Q: The target is the plant protein SENSITIVITY TO RED LIGHT REDUCED 1, possibly just one domain: MQICMKKLEMSQFFLNLLDEIQTPEMMNYFHRVLSSELKMKMVIYGIGSIESYESPRLQLSLAILLKRKFNWIGDIEVFDPILSATESRVLEALECSVLSINEQGRRQAEKPTMFFMPHCEAELYDNLLQANWEARLLNCTVLFGNSFETYKQHLSEYKNSAIVDSTRHILAVRKFTDEFRIKTISDTYFSAFHDSSWHFFRPVLETELQLSNL

The starting design is a 93-residue minibinder: GDAEIKRMQKQVDEIEEALRAESFTPEDLVKFWLIIIKNLKILMDADDPDNKVANRVRLRLFRAHSIVYAHLEHYVENNSDELAKRDSAILKS

Structure prediction before any mutation:
């Protein structure tokens, strides 16, 4: 983990990602989500096996480096049902809190929360959105994960009830979502971060939000 | 039916593990893509929206397709060898 994090920290990929986050446009979105709070919690769902696979190690490394670089990112909570006891001890040594209960992604953002969910299944994103399907909760939510635009493109190419069911909230929320795709030109980081975006949710009237979910 | 769906599940299991482990060549990616497309066509022709197992397999195939396609596109864009050119032509068909 330490070698992976140091290599990523020095990479042009990470430096570019930091520069993009710090643009006035993106900082305005983060400040809006923070509102009057000093820090937002980071919640990591679906990280996979950091012992077995390189991409999970890189994804975890990014999450930890972001917390170290930005004082407005607070405590990191992590859950994945496949995490071993050894992997949980590594996460705790990296100052992450390992959750014991599988909420299936249904965590409500009662306070500003960054959901860090690179390369999760569509169902997990949809569960998160369903659990936060209120204007107040969405306004407290930032999501780093698979591009919602890609799910829209798949639906337009392929009309299928199973895809619609597993992406219903993704598709419905998209019209209220401002998405910033990260660039993955490097071969080293492509596998870990391809098709990843920052998702922010514009303020919306509660009635408009509920009608979009019909 | 059921035997065909179980075959698909096994194929998807193998593809997903290879992708997770990043244990594949460009030739493997072409093979995975062809298997995925073939199975998606079979499931589309059957058009059984109430079959929850088949629907789950379909979702897994779409996810795997997206990953395989992204890797193939990236490989073609970053390589000039003849295999990459062949894979690009297959992908666009």
């Amino acid at each position: 983990m330490q070698i992976c994090m140091k290599k990523l920290e020095m990479s042009q990929f990470f430096l570019n990602l930091l520069d993009e986050i710090q643009t006035p446009e993106m900082m305005n979105y983060f400040h809006r989500v923070l509102s009057s709070e000093l820090k937002m919690k980071m919640v990591i769902y679906g990280i996979g096996s950091i012992e077995s696979y390189e991409s999970p190690r890189l994804q975890l490394s990014l999450a930890i480096l972001l917390k170290r670089k930005f004082n407005w990112i607070g405590d990191i909570e992590v859950f994945d049902p496949i995490l071993s006891a050894t992997e949980s001890r590594v996460l705790e040594a990296l100052e992450c809190s390992v959750l014991s209960i599988n909420e299936q992604g249904r965590r409500q953002a009662e306070k500003p929360t960054m959901f860090f969910m690179p390369h999760c299944e569509a169902e997990l994103y949809d569960n998160l959105l369903q659990a936060n399907w209120e204007a107040r909760l969405l306004n407290c939510t930032v999501l780093f994960g698979n591009s919602f635009e890609t799910y829209k493109q798949h639906l337009s190419e392929y009309k299928n009830s199973a895809i619609v069911d597993s992406t219903r909230h993704i598709l419905a929320v998209r019209k209220f979502t401002d998405e910033f795709r990260i660039k993955t030109i490097s071969d080293t980081y492509f596998s870990a971060f391809h098709d990843s975006s920052w998702h922010f949710f514009r303020p919306v009237l509660e009635t408009e939000l509920q009608l979009s979910n019909l | 039916g059921d035997a065909e769906i179980k075959r698909m599940q096994k194929q998807v299991d193998e593809i997903e593990e290879a992708l997770r482990a990043e244990s594949f060549t460009p030739e493997d990616l072409v093979k995975f893509w062809l298997i995925i497309i073939k199975n998606l066509k079979i499931l589309m022709d059957a058009d059984d929206p109430d079959n929850k197992v088949a629907n789950r397999v379909r979702l897994r195939l779409f996810r795997a397709h997206s990953i395989v396609y992204a890797h193939l596109e990236h490989y073609v864009e970053n390589n000039s060898d003849e295999l990459a050119k062949r894979d690009s032509a297959i992908l666009k068909s």

How does it sit?

A: All structures and binding outcomes here are computed predictions, not measurements. The binder's third helix supplies most of the interface, running from target Asn160 and Ile163 to Phe190 and Asp187. Its first helix meets target Tyr53, and its second reaches target Tyr158.

Q: Binder Arg58, in helix 3, rests against target Asn160. Would Arg58Phe be an affinity-maturing substitution?

A: Yes, predicted affinity rises sharply, and this becomes the working design. Phe58 keeps target Asn160 and adds Ile163, whose hydrophobic side chain probably suits a ring better than a charge. Binder Ile37 also gains target Tyr158, and binder Asp47 engages target Asn160 and Ser161, though binder Leu59 leaves target Ser166.

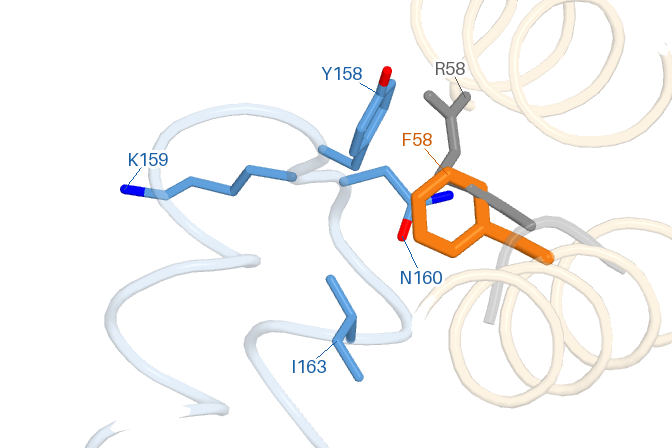
Arg58Phe, with the old side chain gray, the new one orange, and target Tyr158, Lys159, Asn160 and Ile163 blue. Here and below, any dashes link polar atoms that lie close in one sampled model; only those that persist from model to model count as bonds in the text.

Q: Binder Ala70, in helix 3, touches target Phe190 and His194. Would switching to Ala70Asp improve the working design?

A: No, it is a predicted setback. Aspartate keeps both neighbors and hydrogen-bonds to His194, but lies near target Asp195. Repulsion between the negative charges may outweigh the new bond.

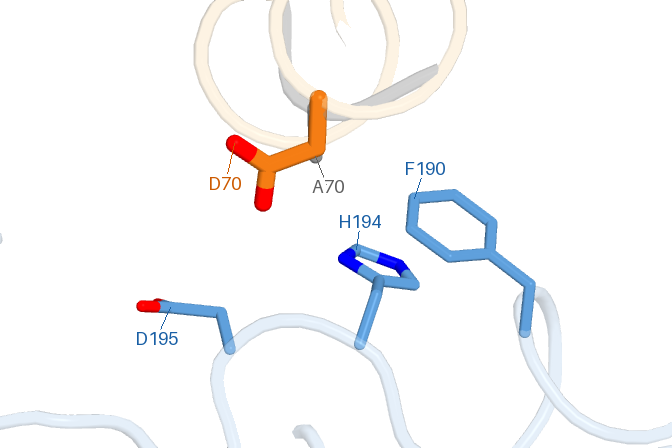
Ala70Asp beside target Phe190, His194 and Asp195.

Q: In helix 1, binder Arg20 leans on target Tyr53. Which way does Arg20Met shift affinity?

A: Neither way; predicted affinity is about unchanged, so Arg20 stays. Methionine touches target Tyr53 and Pro56, suggesting that a long neutral side chain serves about as well as a charged one here.

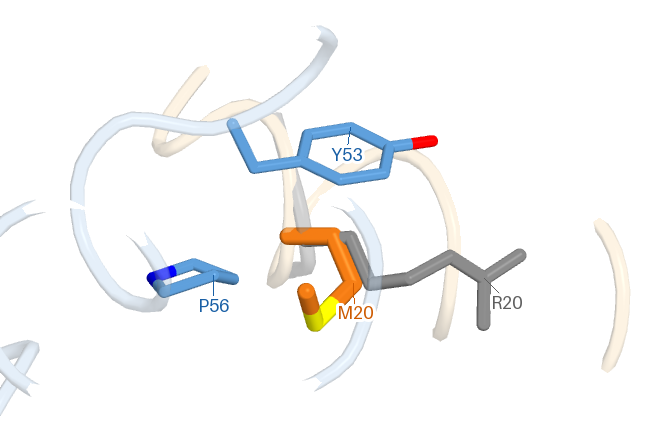
Arg20Met with target Tyr53 and Pro56.

Q: Binder His71, in helix 3, sits against target Phe190 and Ser191. Would His71Val make the binder better?

A: Probably not; it is predicted to be far worse. Valine retains Phe190 but loses Ser191, and binder Ile37 and Tyr69 lose target Tyr158 and His154, respectively. A short, branched side chain probably fills this site poorly and is less comfortable in a helix.

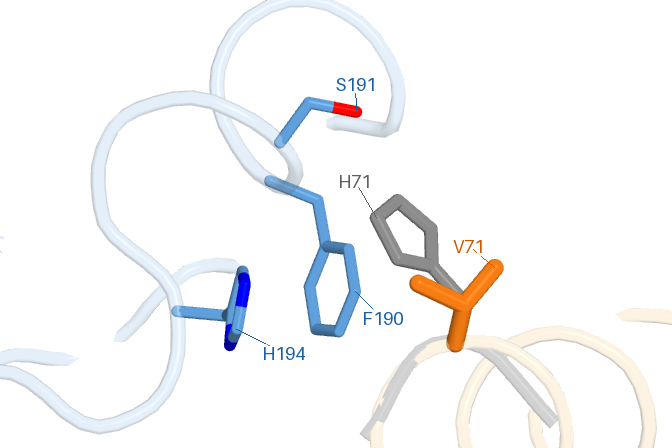
His71Val near target Phe190, Ser191 and His194.

Q: A turn along, binder His74 hydrogen-bonds to target Asp187 and touches Phe190. Does His74Met weaken or strengthen binding?

A: It weakens predicted binding. Methionine touches both target residues but drops the hydrogen bond, so contact alone seems a poor substitute for a polar ring.

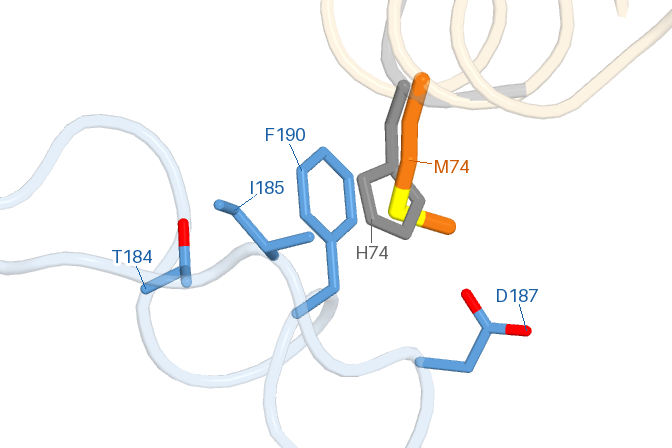
His74Met with target Thr184, Ile185, Asp187 and Phe190.

Q: Binder Phe62, in helix 3, nestles among target Tyr151, His154, Leu155, Tyr158 and Ile163. True or false: Phe62Pro would cost some binding.

A: True, and the predicted loss is large. Proline reaches only Tyr158, while binder Asp47 loses its hydrogen bonds to target Ser161. Removing the ring likely empties a largely hydrophobic pocket, and proline may also distort the helix.

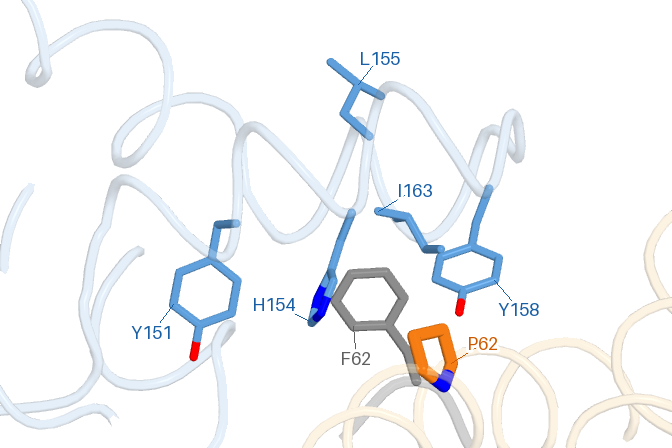
Phe62Pro among target Tyr151, His154, Leu155, Tyr158 and Ile163.

Q: Back at binder His74, with its bond to target Asp187 and contact with Phe190, would His74Tyr mature affinity?

A: No, modelled affinity stays flat, and His74 remains. Tyrosine touches both residues and hydrogen-bonds to the side chain and backbone of Asp187, while binder Asn78 loses its own bond to that aspartate. Unlike methionine, tyrosine offers a ring that can donate a hydrogen bond, which may be why it is tolerated.

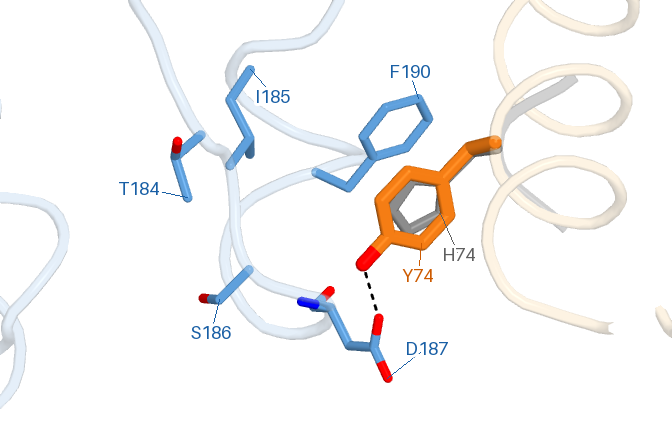
His74Tyr alongside target Ile185, Ser186, Asp187 and Phe190.

Q: Binder Met44, in helix 2, lies against target Tyr158. Would the Met44Tyr variant improve on the working design?

A: No, this step is a large predicted setback. Tyrosine keeps target Tyr158 and adds Lys159, but binder Phe62 loses target Tyr151 and Leu155, and binder Asp47 fits less closely against target Ser161. The bulky ring may push these neighbors out of place.

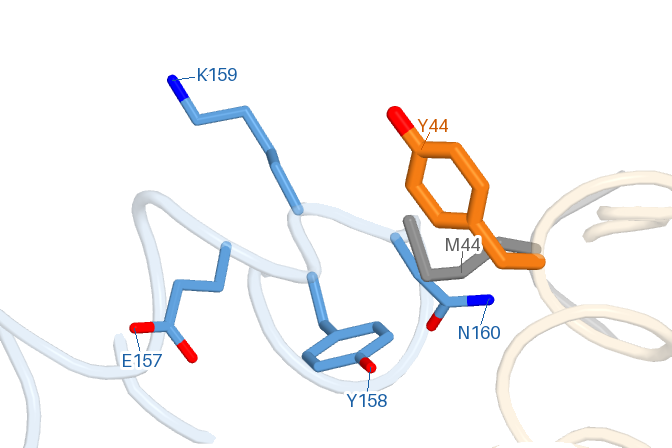
Met44Tyr beside target Glu157, Tyr158, Lys159 and Asn160.

Q: Binder Arg63, in helix 3, hydrogen-bonds to the backbone of target His119 and touches Glu121. In which direction does Arg63His move affinity?

A: Upward; predicted affinity rises, and His63 joins Phe58 in the working design. Histidine keeps Glu121 but gives up the backbone bond, so the contacts do not explain the gain.

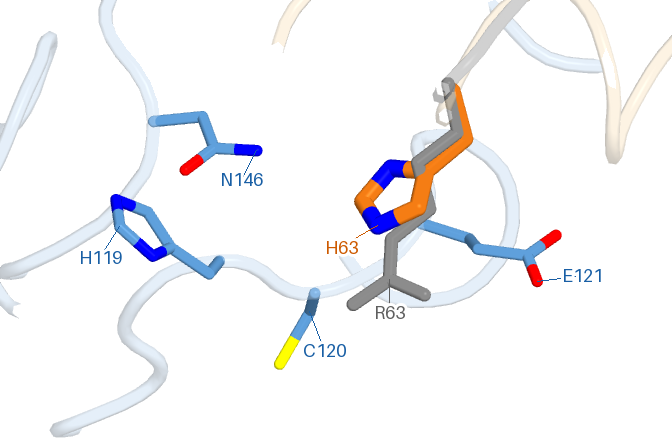
Arg63His with target His119, Cys120, Glu121 and Asn146.

Q: Binder Trp33, in helix 2, has no consistent contact with the target. Would Trp33Tyr make the binder better?

A: Probably not; predicted binding looks unchanged, and Trp33 stays. Tyrosine only grazes target Tyr158, and binder Asn78 loses its bond to target Asp187. Position 33 seems too peripheral for this swap to matter.

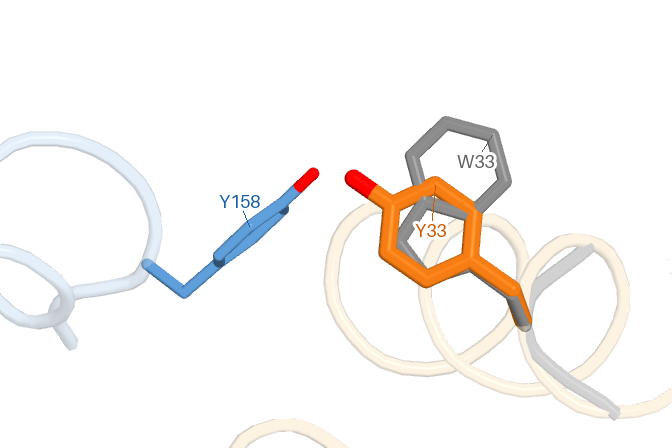
Trp33Tyr with target Tyr158.

Q: Binder Asp47, in a loop, touches target Asn160 and Ser161, hydrogen-bonding to the serine's backbone and side chain. Does Asp47Leu strengthen or weaken binding?

A: It is expected to weaken it. Leucine keeps only Asn160, and binder Pro49 also parts from Ser161. This polar stretch of the target likely needs a hydrogen-bond acceptor, which leucine's side chain lacks.

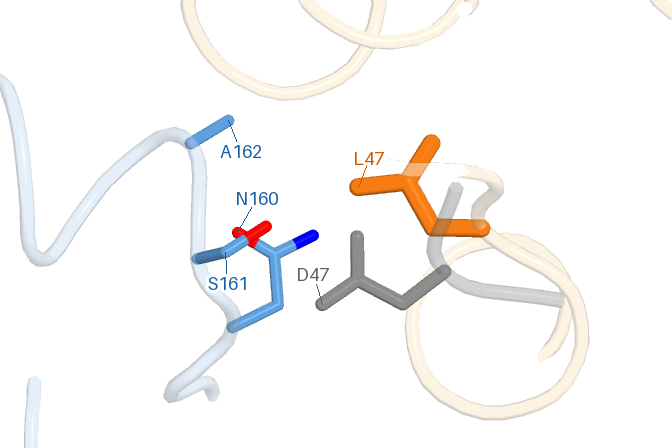
Asp47Leu near target Asn160, Ser161 and Ala162.

Q: Binder Phe62 still occupies the pocket of target Tyr151, His154, Leu155, Tyr158 and Ile163. True or false: Phe62Thr would sacrifice binding.

A: True; computed binding falls steeply. Threonine retains only Tyr158, and binder Glu16 comes near the like-charged target Glu121. Since threonine and proline give up the same pocket contacts, the missing ring is probably their shared problem.

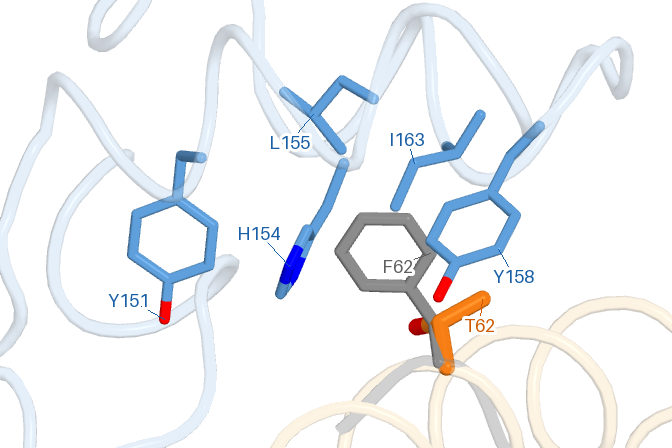
Phe62Thr among target Tyr151, His154, Leu155, Tyr158 and Ile163.

Q: Returning to binder Met44, against target Tyr158, which way does Met44Asp shift affinity?

A: Neither way, by prediction, so Met44 is kept. Aspartate touches target Tyr158 and Asn160 and hydrogen-bonds to the backbone of Lys159 and Asn160. Those gains may be offset as binder Ile37 and His65 lose target Tyr158. Set beside the tyrosine variant, this suggests that bulk matters more here than polarity.

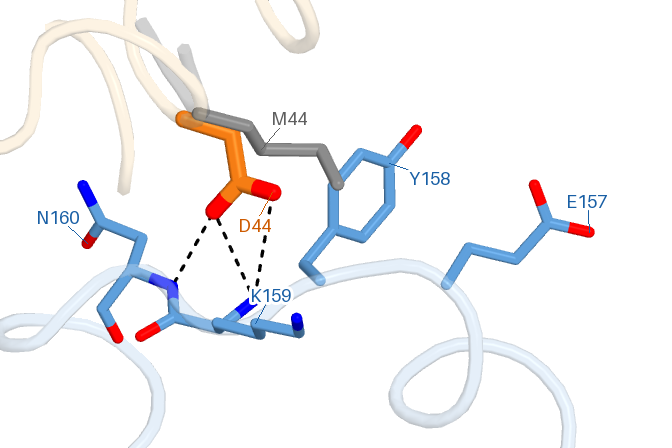
Met44Asp beside target Glu157, Tyr158, Lys159 and Asn160.

Q: Binder His71 still meets target Phe190 and Ser191. Would adopting His71Ser be an improvement?

A: No, the prediction is a setback. Serine merely brushes Phe190, while binder Glu22 loses close contact with target Ser191, and binder Ala70 with target Phe190. Like valine, it seems too short to span the site.

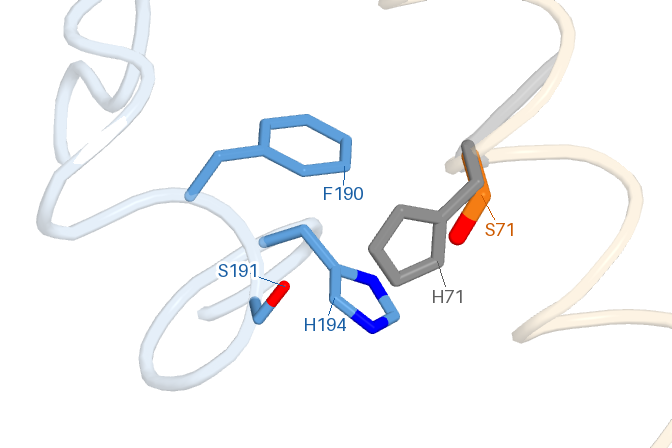
His71Ser near target Phe190, Ser191 and His194.

Q: Binder Ala21, in helix 1, now only skims target Tyr53. Where does Ala21Ser take affinity?

A: Predicted affinity stays about level, so Ala21 remains. Serine touches Tyr53 just as lightly, and its hydroxyl apparently finds nothing useful to do.

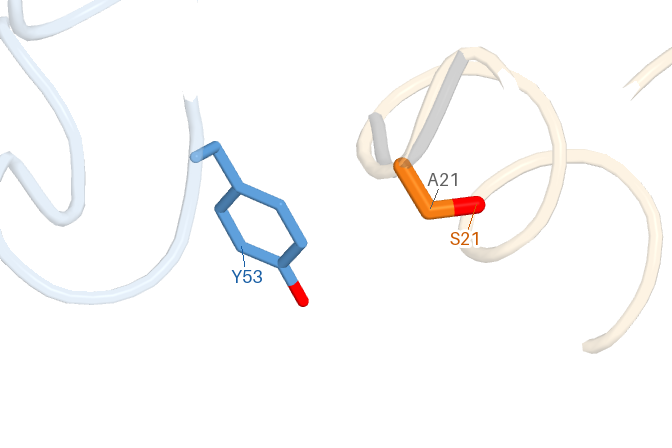
Ala21Ser with target Tyr53.

Q: Which variant ranks highest overall?

A: The one carrying Arg58Phe and Arg63His. It is predicted to bind far better than the start, with a confidently modelled interface. Its sequence is: GDAEIKRMQKQVDEIEEALRAESFTPEDLVKFWLIIIKNLKILMDADDPDNKVANRVFLRLFHAHSIVYAHLEHYVENNSDELAKRDSAILKS

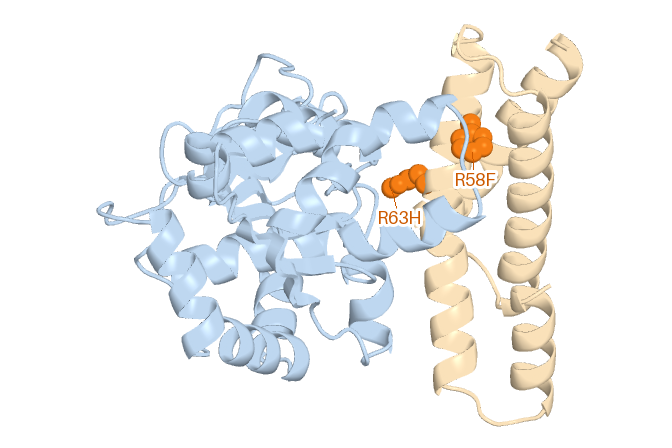
The final complex, with the target pale blue, the binder pale orange, and binder Phe58 and His63 as orange spheres.

Q: What does this target want from a binder?

A: The predictions favor an interface carried by helix 3, with aromatic rings at binder positions 58 and 62 against the hydrophobic patch around target Ile163. They prefer histidine to arginine at binder position 63, and histidine at 71 to span target Phe190 and Ser191. Polar sites call for hydrogen bonds: histidine or tyrosine at binder position 74 for target Asp187, and aspartate at 47 for target Ser161.

The substitutions tried at binder positions 20, 21 and 33 make little predicted difference. The predictions argue against shrinking binder residues 62 or 71, putting nonpolar side chains at 47 or 74, adding a bulky ring at 44, or placing a negative charge at 70, beside target Asp195.